# Side-chain replacements in a minibinder against a PLD phosphodiesterase domain-containing protein

The target is a PLD phosphodiesterase domain-containing protein from Nitrososphaerota.

Target sequence: MDDFSLGNVQSIGASGKVWMGHGAIDIADLLFDELDKATKSIQISSYSTGNISNEMTRFFKVLKDKLADPPMKINIILNDDGKKTVTPFARKQIDKLQSYKPEQFFPQYFKSTKIRNTYKILHAKIIVIDKTTALVGSANISKGALDSNYEIMLKIVGDTPKILSKMLTTLSEEIKLGRA

Starting binder sequence: SVYMGVYQEGSLILVGVYDEDDGETDVFQAKLKNGEYDNAEEVDAETKVDEIDGKKVAIVTYKDEEYILYLKEV

Modelled complex:
């Protein structure tokens, strides 16, 4: 078995009643268990963030708890369509985290705009933890995705998390420079 | 710990989020869409956390009316 390839999928998270029972674990359990393990960095990309719910409130609470550790850095890039992909609740929580630890929490917004009949969005749902673990799949950070929609989330280790970390860092820099 | 509570009567939905670490309760007025809260906007409300029959509550005063939100840990 080649352990030095791009990596391996260690587990599969799912939501959606019919998909449970095929060796997948609950997608919310996977997400929160892996976030809880983070010690150095969390990098997040999501198309949307959900409205107020137990799941969303828990998500932001976990990020707040992680920020209590001075070495922790959290970067989050969200698609912002100017209307609904970033909800007022999510915006409030992000602003609170930024005020709480401005040297550790770095939110950015990818402005989805139409240029010359081409519409660009940030649609990737990626979470990279400590540059050693990646959670990648269909699930936005929302109650529906974590509770009831048919979603998957793959836990990937090896070289893939490092590549995804670099990809997210590159996007973050392009946004800062006004080129994304 | 963080707690969430909901008061719902007809079209009025108030959602409270109480963060025990900072003692703040944020209150949102929301609508229900497809089983999820939608268009939740923070409202200006006076809040106090208390206990009724051993259950944690947020007492919310909003537009001169008092509402009791039973809090559950998130």
């Amino acid at each position: 078995m080649d352990d030095f390839s791009l990596g391996n999928v260690q587990s599969i998270g799912a939501s959606g009643k019919v998909w449970m029972g095929h060796g997948a674990i609950d997608i919310a359990d996977l997400l929160f268990d892996e976030l809880d393990k983070a010690t150095k960095s969390i990098q997040i990309s999501s198309y949307s963030t959900g409205n107020i719910s137990n799941e969303m409130t828990r998500f932001f609470k976990v990020l707040k708890d992680k920020l209590a550790d001075p070495p922790m850095k959290i970067n989050i890039i969200l698609n912002d369509d100017g209307k609904k992909t970033v909800t007022p609740f999510a915006r409030k929580q992000i602003d609170k985290l930024q005020s709480y630890k401005p040297e550790q929490f770095f939110p950015q917004y990818f402005k989805s705009t139409k240029i010359r009949n081409t519409y660009k969005i940030l649609h990737a749902k990626i979470i990279v933890i400590d540059k050693t673990t990646a959670l990648v799949g269909s699930a936005n950070i929302s109650k529906g995705a974590l509770d009831s929609n048919y979603e998957i989330m793959l836990k990937i280790v090896g070289d893939t998390p490092k590549i995804l970390s670099k990809m997210l860092t590159t996007l973050s820099e392009e946004i800062k420079l006004g080129r994304a | 710990s963080v707690y969430m509570g909901v008061y719902q009567e007809g079209s009025l939905i108030l959602v409270g989020v109480y963060d025990e670490d900072d003692g703040e309760t944020d209150v949102f007025q929301a609508k229900l869409k497809n089983g999820e809260y939608d268009n939740a906007e923070e409202v200006d409300a006076e809040t106090k956390v208390d206990e009724i029959d051993g259950k944690k509550v947020a007492i919310v005063t909003y537009k001169d009316e008092e509402y009791i939100l039973y809090l559950k840990e998130v």

All structures and outcomes here are computed predictions, and none has been tested experimentally.

## Round 1: p.Val2Asp, p.Asn39Ile, p.Ala40Ser, p.Lys63Asn

Binder Val2 packs against target Lys61. Binder Asn39 and Ala40 graze the region around target Asn51, and binder Lys63 has no stable contact. According to the prediction, these replacements make the binder worse at holding the target, so the starting sequence remains the working design. No reliable pose emerges to explain the loss.

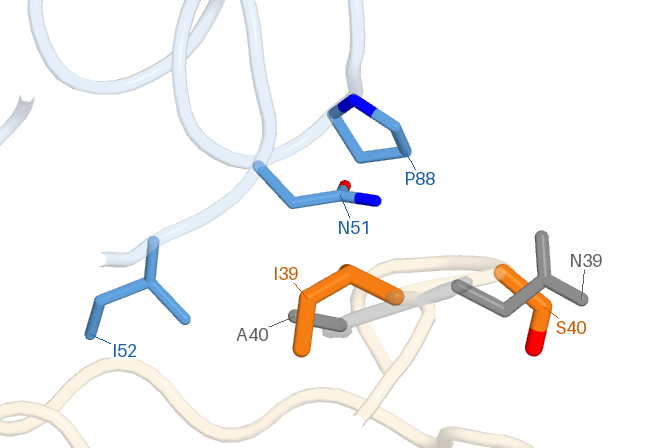
Binder p.Asn39Ile and p.Ala40Ser near target Asn51, Ile52 and Pro88, with old side chains gray, new ones orange and target residues blue. Throughout, dashed lines are the polar contacts of just the one model drawn; the text goes by what most predictions agree on, which may be fewer bonds.

## Round 2: p.Asp19Glu, p.Glu24Leu, p.Phe28Tyr

Binder Asp19 forms a salt bridge with target Lys64, binder Glu24 brushes target Lys96, and binder Phe28 rests on target Ile52 and Phe89. The variant is predicted to bind on par with the working design and is not kept. Binder Tyr28 adds a hydrogen bond to target Gln93. Binder Glu19 now also pairs with target Lys61 but approaches the like-charged target Asp65, while binder Val17 leaves target Ile52. Gains and losses may cancel.

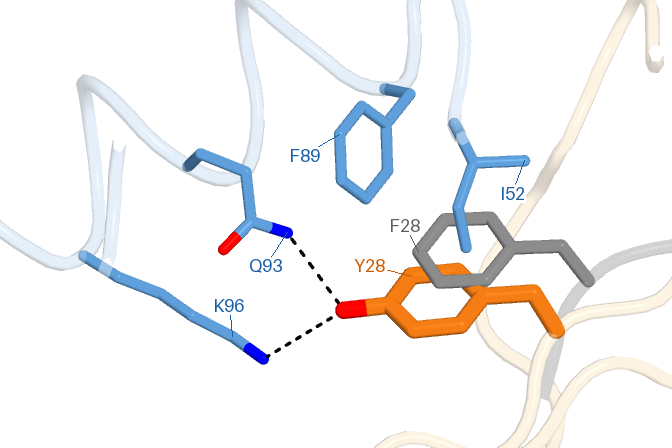
Binder p.Phe28Tyr with target Ile52, Phe89, Gln93 and Lys96.

## Round 3: p.Val2Pro, p.Asp22Glu, p.Tyr37Gln

Binder Val2 touches target Lys61, and binder Asp22 skims target Lys64 and Lys96. Binder Tyr37 packs against target Ile52 and hydrogen-bonds through its backbone to target Asn51. The computed call is that binding is down, and the variant is dropped. Its pose is uncertain. Proline in a strand or the loss of an aromatic ring could each contribute.

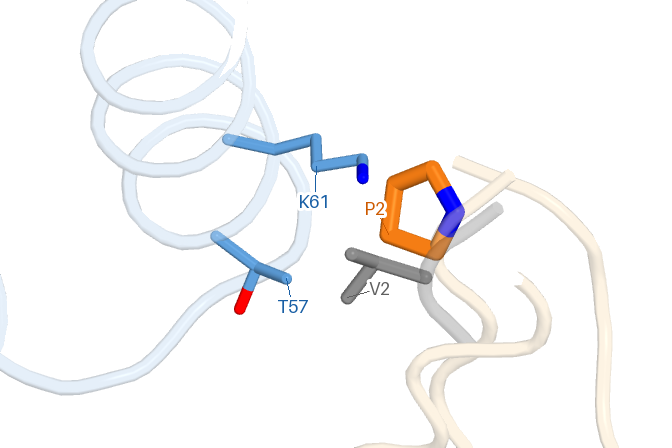
Binder p.Val2Pro with target Thr57 and Lys61.

## Round 4: p.Ser1Phe, p.Glu36Ala, p.Asp38Asn, p.Asn39Gln

Binder Glu36 contacts target Lys143 and the backbone of target Gly144, and binder Asp38 hydrogen-bonds to target Asn51. Binder Ser1 and Asn39 lightly touch target Lys61 and Asn51, respectively. In the model, the variant looks like a worse binder and is set aside. It has no dependable pose, although disturbing the polar contacts of binder positions 36 and 38 is a plausible cost.

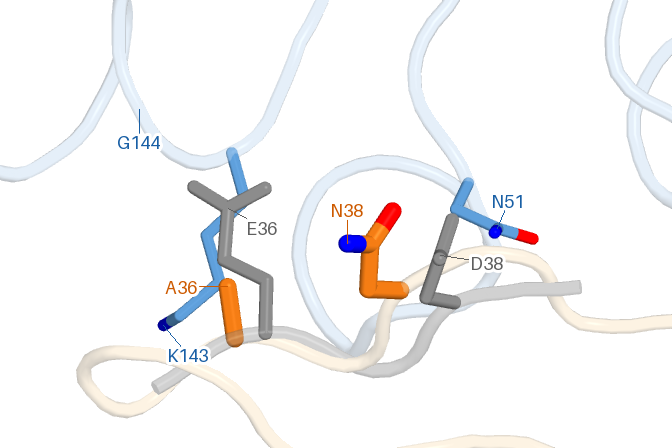
Binder p.Glu36Ala and p.Asp38Asn with target Asn51, Lys143 and Gly144.

## Round 5: p.Ala40Leu

Binder Ala40 lies in a loop, just within reach of target Asn51, Ile52, Pro88 and Phe89. Leucine here seems unfavorable to predicted binding and is not adopted. The model cannot place the variant with confidence, but the site may be too confined for a larger side chain.

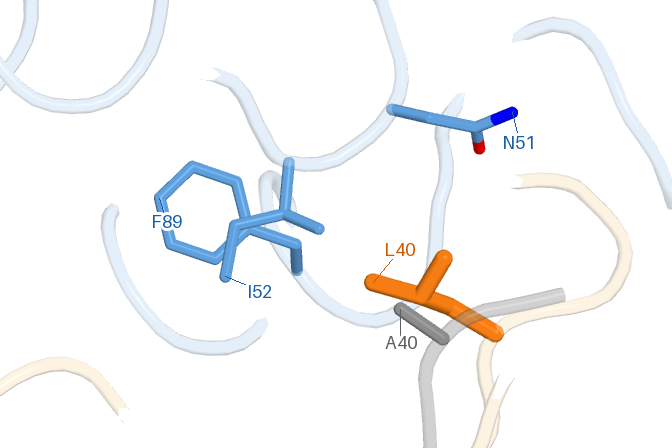
Binder p.Ala40Leu with target Asn51, Ile52 and Phe89.

## Round 6: p.Asp26Gln

Binder Asp26, on the third strand, forms a salt bridge with target Lys96. The predicted interaction benefits greatly from the replacement, and this variant becomes the working design. Binder Gln26 hydrogen-bonds to target Gln93 and packs against target Lys96, while binder Val2 and Val17 gain contact with target Thr57. A longer, neutral amide apparently suits this helix face better than a short carboxylate, even at the price of a salt bridge.

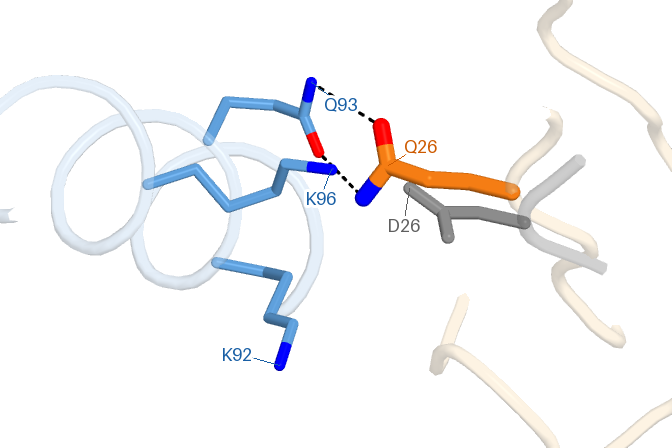
Binder p.Asp26Gln with target Lys92, Gln93 and Lys96.

## Round 7: p.Ser1Thr, p.Val2Phe, p.Asp38Ala, p.Glu42Gln

Binder Ser1 grazes target Lys61, and binder Val2 packs against target Thr57 and Lys61. Binder Asp38 hydrogen-bonds to target Asn51, and binder Glu42 pairs with target Lys92. According to the prediction, the variant holds the target far less well, and it is discarded. Binder Phe2 extends to target Lys64, but Ala38 loses the hydrogen bond and Gln42 the salt bridge. These polar losses may outweigh the added packing.

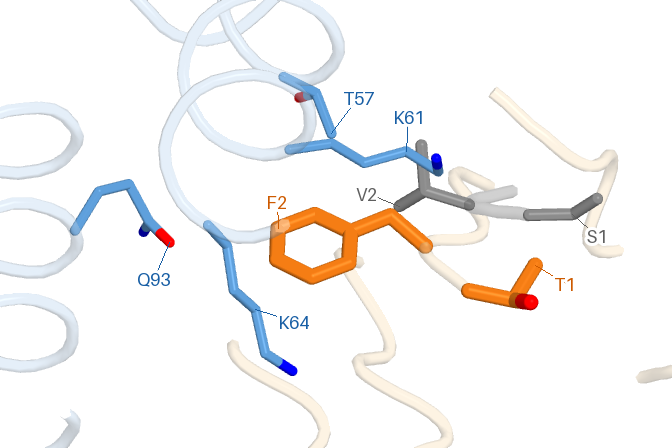
Binder p.Val2Phe and p.Ser1Thr with target Thr57, Lys61, Lys64 and Gln93.

## Round 8: p.Asp19Pro, p.Gln26Glu, p.Glu36Gln, p.Ala40Ser

Binder Asp19 pairs with target Lys61 and Lys64, Gln26 with target Gln93, and Glu36 rests on target Lys143. Binder Ala40 now touches target Ile52 and shares a backbone hydrogen bond with target Phe89. The variant is predicted to bind far more loosely and is not retained. No trustworthy pose results. Proline may distort the second strand, and an acid returns to binder position 26, but neither effect is isolated.

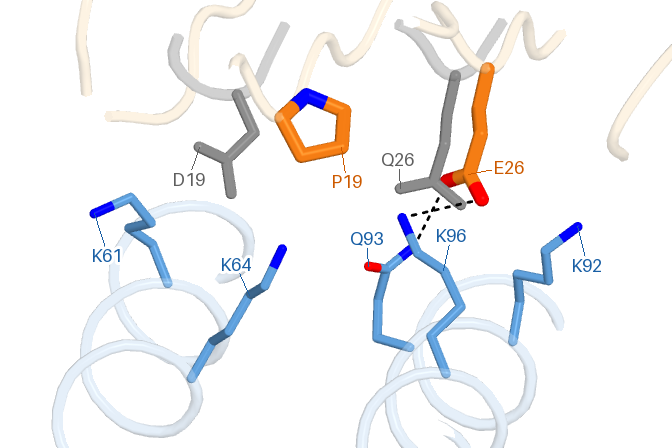
Binder p.Gln26Glu and p.Asp19Pro with target Lys61, Lys64, Lys92, Gln93 and Lys96.

## Round 9: p.Asp21Trp, p.Tyr37Phe, p.Val74Phe

Binder Asp21 pairs with target Lys61 near target Asp65, binder Tyr37 contacts target Asn51 and Ile52, and binder Val74 touches target Asn54 and Thr57. The computed call is that binding is sharply down, so the working design stands. Binder Trp21 packs against target Lys64, Lys96 and Tyr100, and binder Phe74 reaches target Arg58 and Lys61. However, the salt bridge at binder position 21 and the backbone hydrogen bond at 37 disappear. The added bulk may shift the binder into a poorer fit.

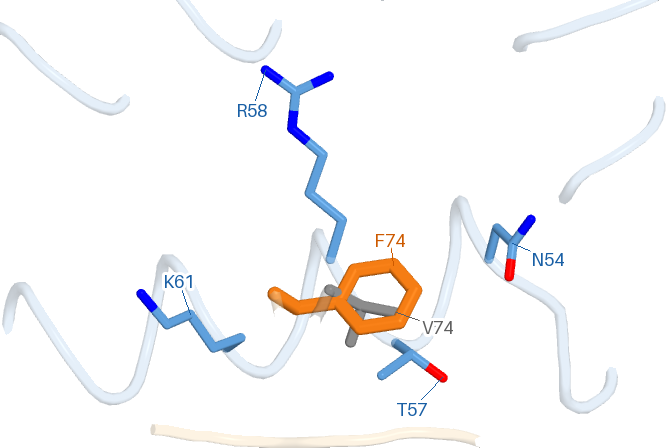
Binder p.Val74Phe with target Asn54, Thr57, Arg58 and Lys61, the old binder laid onto the new pose.

## Round 10: p.Phe28Trp

Binder Phe28, on the third strand, packs against target Ile52 and Phe89. In the model, the tryptophan variant looks like a better binder, and it becomes the working design. Binder Trp28 keeps those contacts and adds target Pro88 and Lys92. The broader indole ring probably covers this nonpolar patch more fully, including the hydrocarbon stem of the lysine.

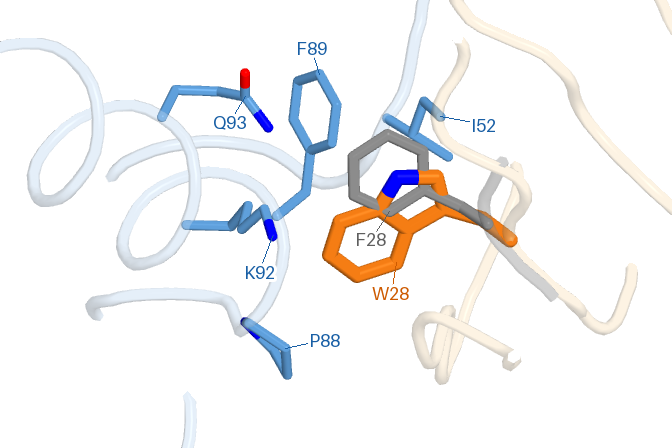
Binder p.Phe28Trp with target Ile52, Pro88, Phe89, Lys92 and Gln93.

## Round 11: p.Asn39Asp

Binder Asn39, in a loop, makes only glancing contact with target Asn51. The replacement seems inconsequential for predicted binding and is not kept in this round. Binder Asp39 is just as peripheral, which probably leaves its charge with little to act on.

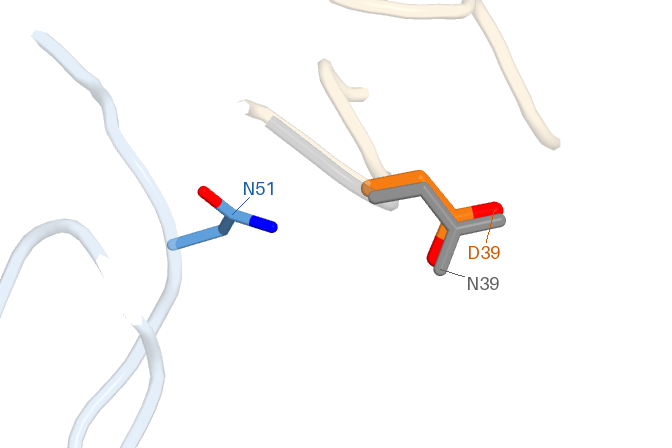
Binder p.Asn39Asp with target Asn51.

## Round 12: p.Gln26Met

Binder Gln26 now packs against target Lys92 and hydrogen-bonds to target Gln93. The predicted interaction suffers with methionine, so glutamine stays. Binder Met26 packs against target Lys92 and Lys96 but loses the hydrogen bond, and binder Asp22 loses its salt bridge to target Lys96. Length and neutrality appear insufficient without the amide.

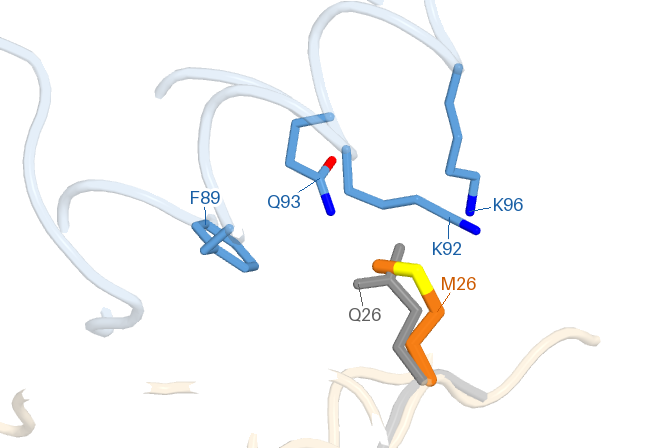
Binder p.Gln26Met with target Phe89, Lys92, Gln93 and Lys96.

## Round 13: p.Asp19Gln, p.Glu24Leu, p.Glu42Ile

These binder acids all form salt bridges: Asp19 with target Lys61 and Lys64, Glu24 with target Lys96, and Glu42 with target Lys92. According to the prediction, replacing them makes the binder far worse at holding the target, and the variant is dropped. The pose is unreliable, but a loss of charge complementarity is a likely cause. Leu24 was tolerated in round 2, when that position had little contact.

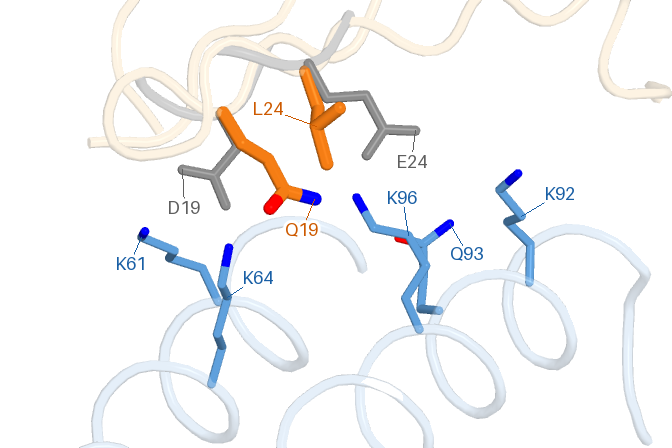
Binder p.Asp19Gln and p.Glu24Leu with target Lys61, Lys64, Lys92, Gln93 and Lys96, the variant laid onto the earlier design's pose.

## Round 14: p.Val2Ile, p.Met4Phe, p.Glu9Lys

On the binder's first strand, Val2 touches target Thr57 and Lys61, Met4 touches target Ser53 and Asn54, and Glu9 has no lasting contact. The variant is predicted to bind more tightly, and all three replacements enter the working design. Binder Phe4 keeps the same partners, Ile2 retains only target Lys61, and Lys9 makes no steady contact. Binder Val17 moves from target Ile52 to Phe89. Larger nonpolar side chains may seat the strand better, though the contacts do not clearly explain the gain.

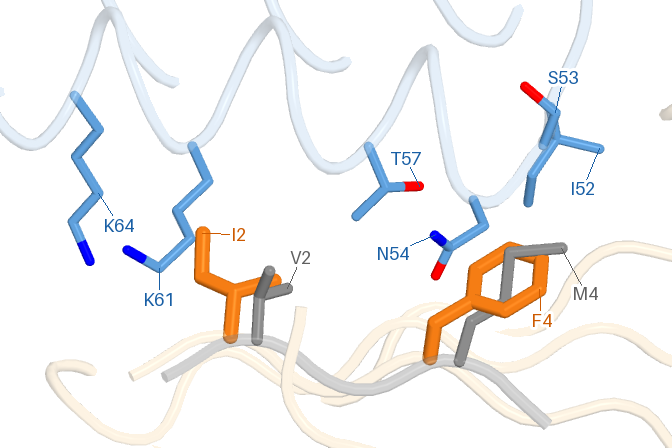
Binder p.Met4Phe and p.Val2Ile with target Ile52, Ser53, Asn54, Thr57, Lys61 and Lys64.

## Round 15: p.Glu41Val

Binder Glu41, in a loop, touched target Pro88 in the starting design but now has no stable partner. The computed call is that binding is flat, and the working design is unchanged. Binder Val41 also stays clear of the target, which probably explains the indifference.

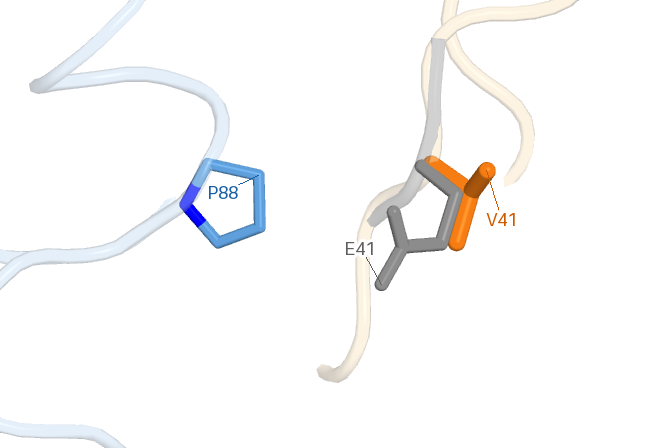
Binder p.Glu41Val with target Pro88.

## Round 16: p.Asp22Thr, p.Gln26Asp, p.Lys55Glu

Binder Asp22 pairs with target Lys96, binder Gln26 contacts target Lys92 and Gln93, and binder Lys55 has no regular partner. In the model, the variant looks like a far worse binder and is not carried forward. Binder Asp26 forms salt bridges with target Lys92 and Lys96 but no hydrogen bond to target Gln93. Binder Thr22 loses contact, and Asp19 and Glu24 each give up a lysine partner. Aspartate at 26 may compete with neighboring acids rather than add to them.

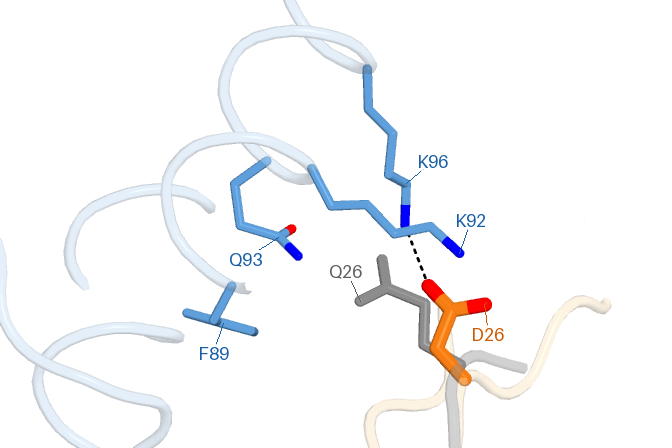
Binder p.Gln26Asp with target Phe89, Lys92, Gln93 and Lys96.

## Round 17: p.Ile2Val, p.Gln26Asp, p.Trp28Tyr

Binder Ile2 touches target Lys61, binder Gln26 contacts target Lys92 and Gln93, and binder Trp28 spans target Ile52, Pro88, Phe89 and Lys92. The combination seems strongly unfavorable to predicted binding and is discarded. Binder Val2 keeps its contact, but Tyr28 covers only target Ile52 and Phe89, and Asp26 again trades the hydrogen bond for salt bridges. Undoing the gains of rounds 6 and 10 probably accounts for much of the decline.

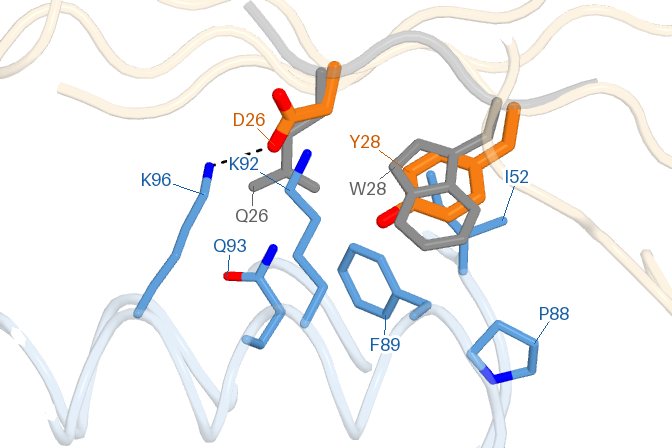
Binder p.Trp28Tyr and p.Gln26Asp with target Ile52, Pro88, Phe89, Lys92, Gln93 and Lys96.

## Round 18: p.Ile2Met, p.Thr25Val, p.Asn39Asp, p.Glu41Val

Binder Ile2 packs against target Lys61, and binder Asn39 skims target Asn51. Binder Thr25 and Glu41 have no steady contacts. The predicted interaction benefits, and all four replacements are kept. Binder Met2 stretches across target Thr57, Lys61 and Lys64, while Val17 regains target Ile52 and Glu36 hydrogen-bonds to target Asn51. Because Asp39 and Val41 each made no difference alone, the flexible methionine is a plausible contributor, although an indirect effect of Val25 cannot be excluded.

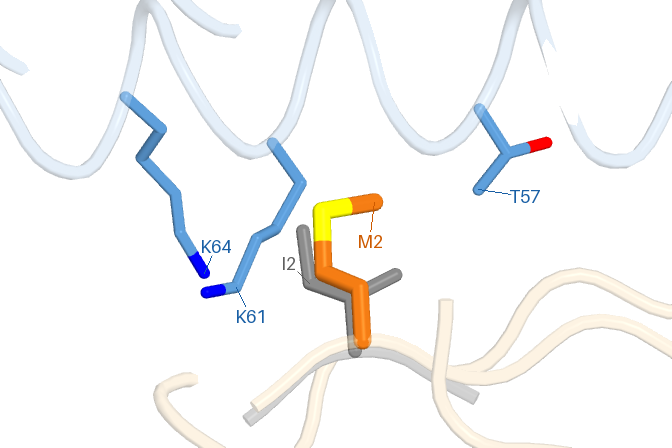
Binder p.Ile2Met with target Thr57, Lys61 and Lys64.

## Final design

The round 18 design is the best overall, with a confidently modelled interface and far better predicted binding than the start. It carries p.Val2Met, p.Met4Phe, p.Glu9Lys, p.Thr25Val, p.Asp26Gln, p.Phe28Trp, p.Asn39Asp and p.Glu41Val.

Final binder sequence: SMYFGVYQKGSLILVGVYDEDDGEVQVWQAKLKNGEYDDAVEVDAETKVDEIDGKKVAIVTYKDEEYILYLKEV

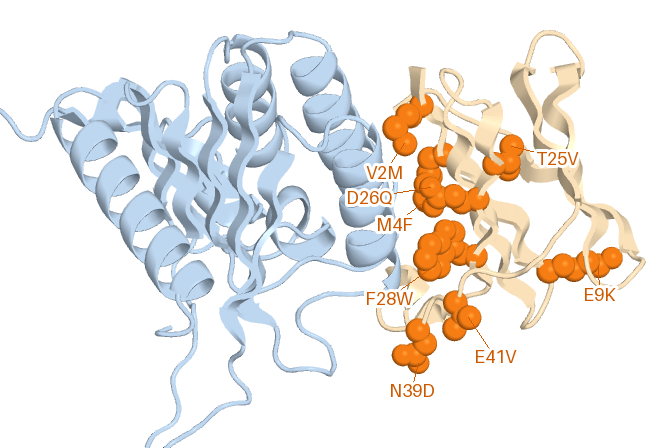
The final complex, with the target pale blue, the binder pale orange and side chains that differ from the start as orange spheres.

## What the predictions favor against this target

The predictions favor a nonpolar center bordered by acids. The clearest preferences, each supported by a single replacement, are tryptophan at binder position 28, over target Ile52, Pro88, Phe89 and Lys92, and glutamine at 26, facing target Gln93. Binder Val15 and Val17 complete the packing on target Ile52. Binder Met2, Phe4 and Val74 cover the target from Ser53 to Lys64, although the first two are supported only in combination with other replacements.

Around this center, binder acids at 19, 21, 22, 24 and 42 meet target Lys64, Lys92 and Lys96, and binder Glu36 hydrogen-bonds to target Asn51. Binder positions 39 and 41 tolerate aspartate and valine, respectively.

The predictions disfavor aspartate or methionine at binder position 26, leucine at 40, and removing several bordering acids together. Variants with proline in a contacting strand, or with large rings at both 21 and 74, also fare poorly, though those replacements are never tested alone.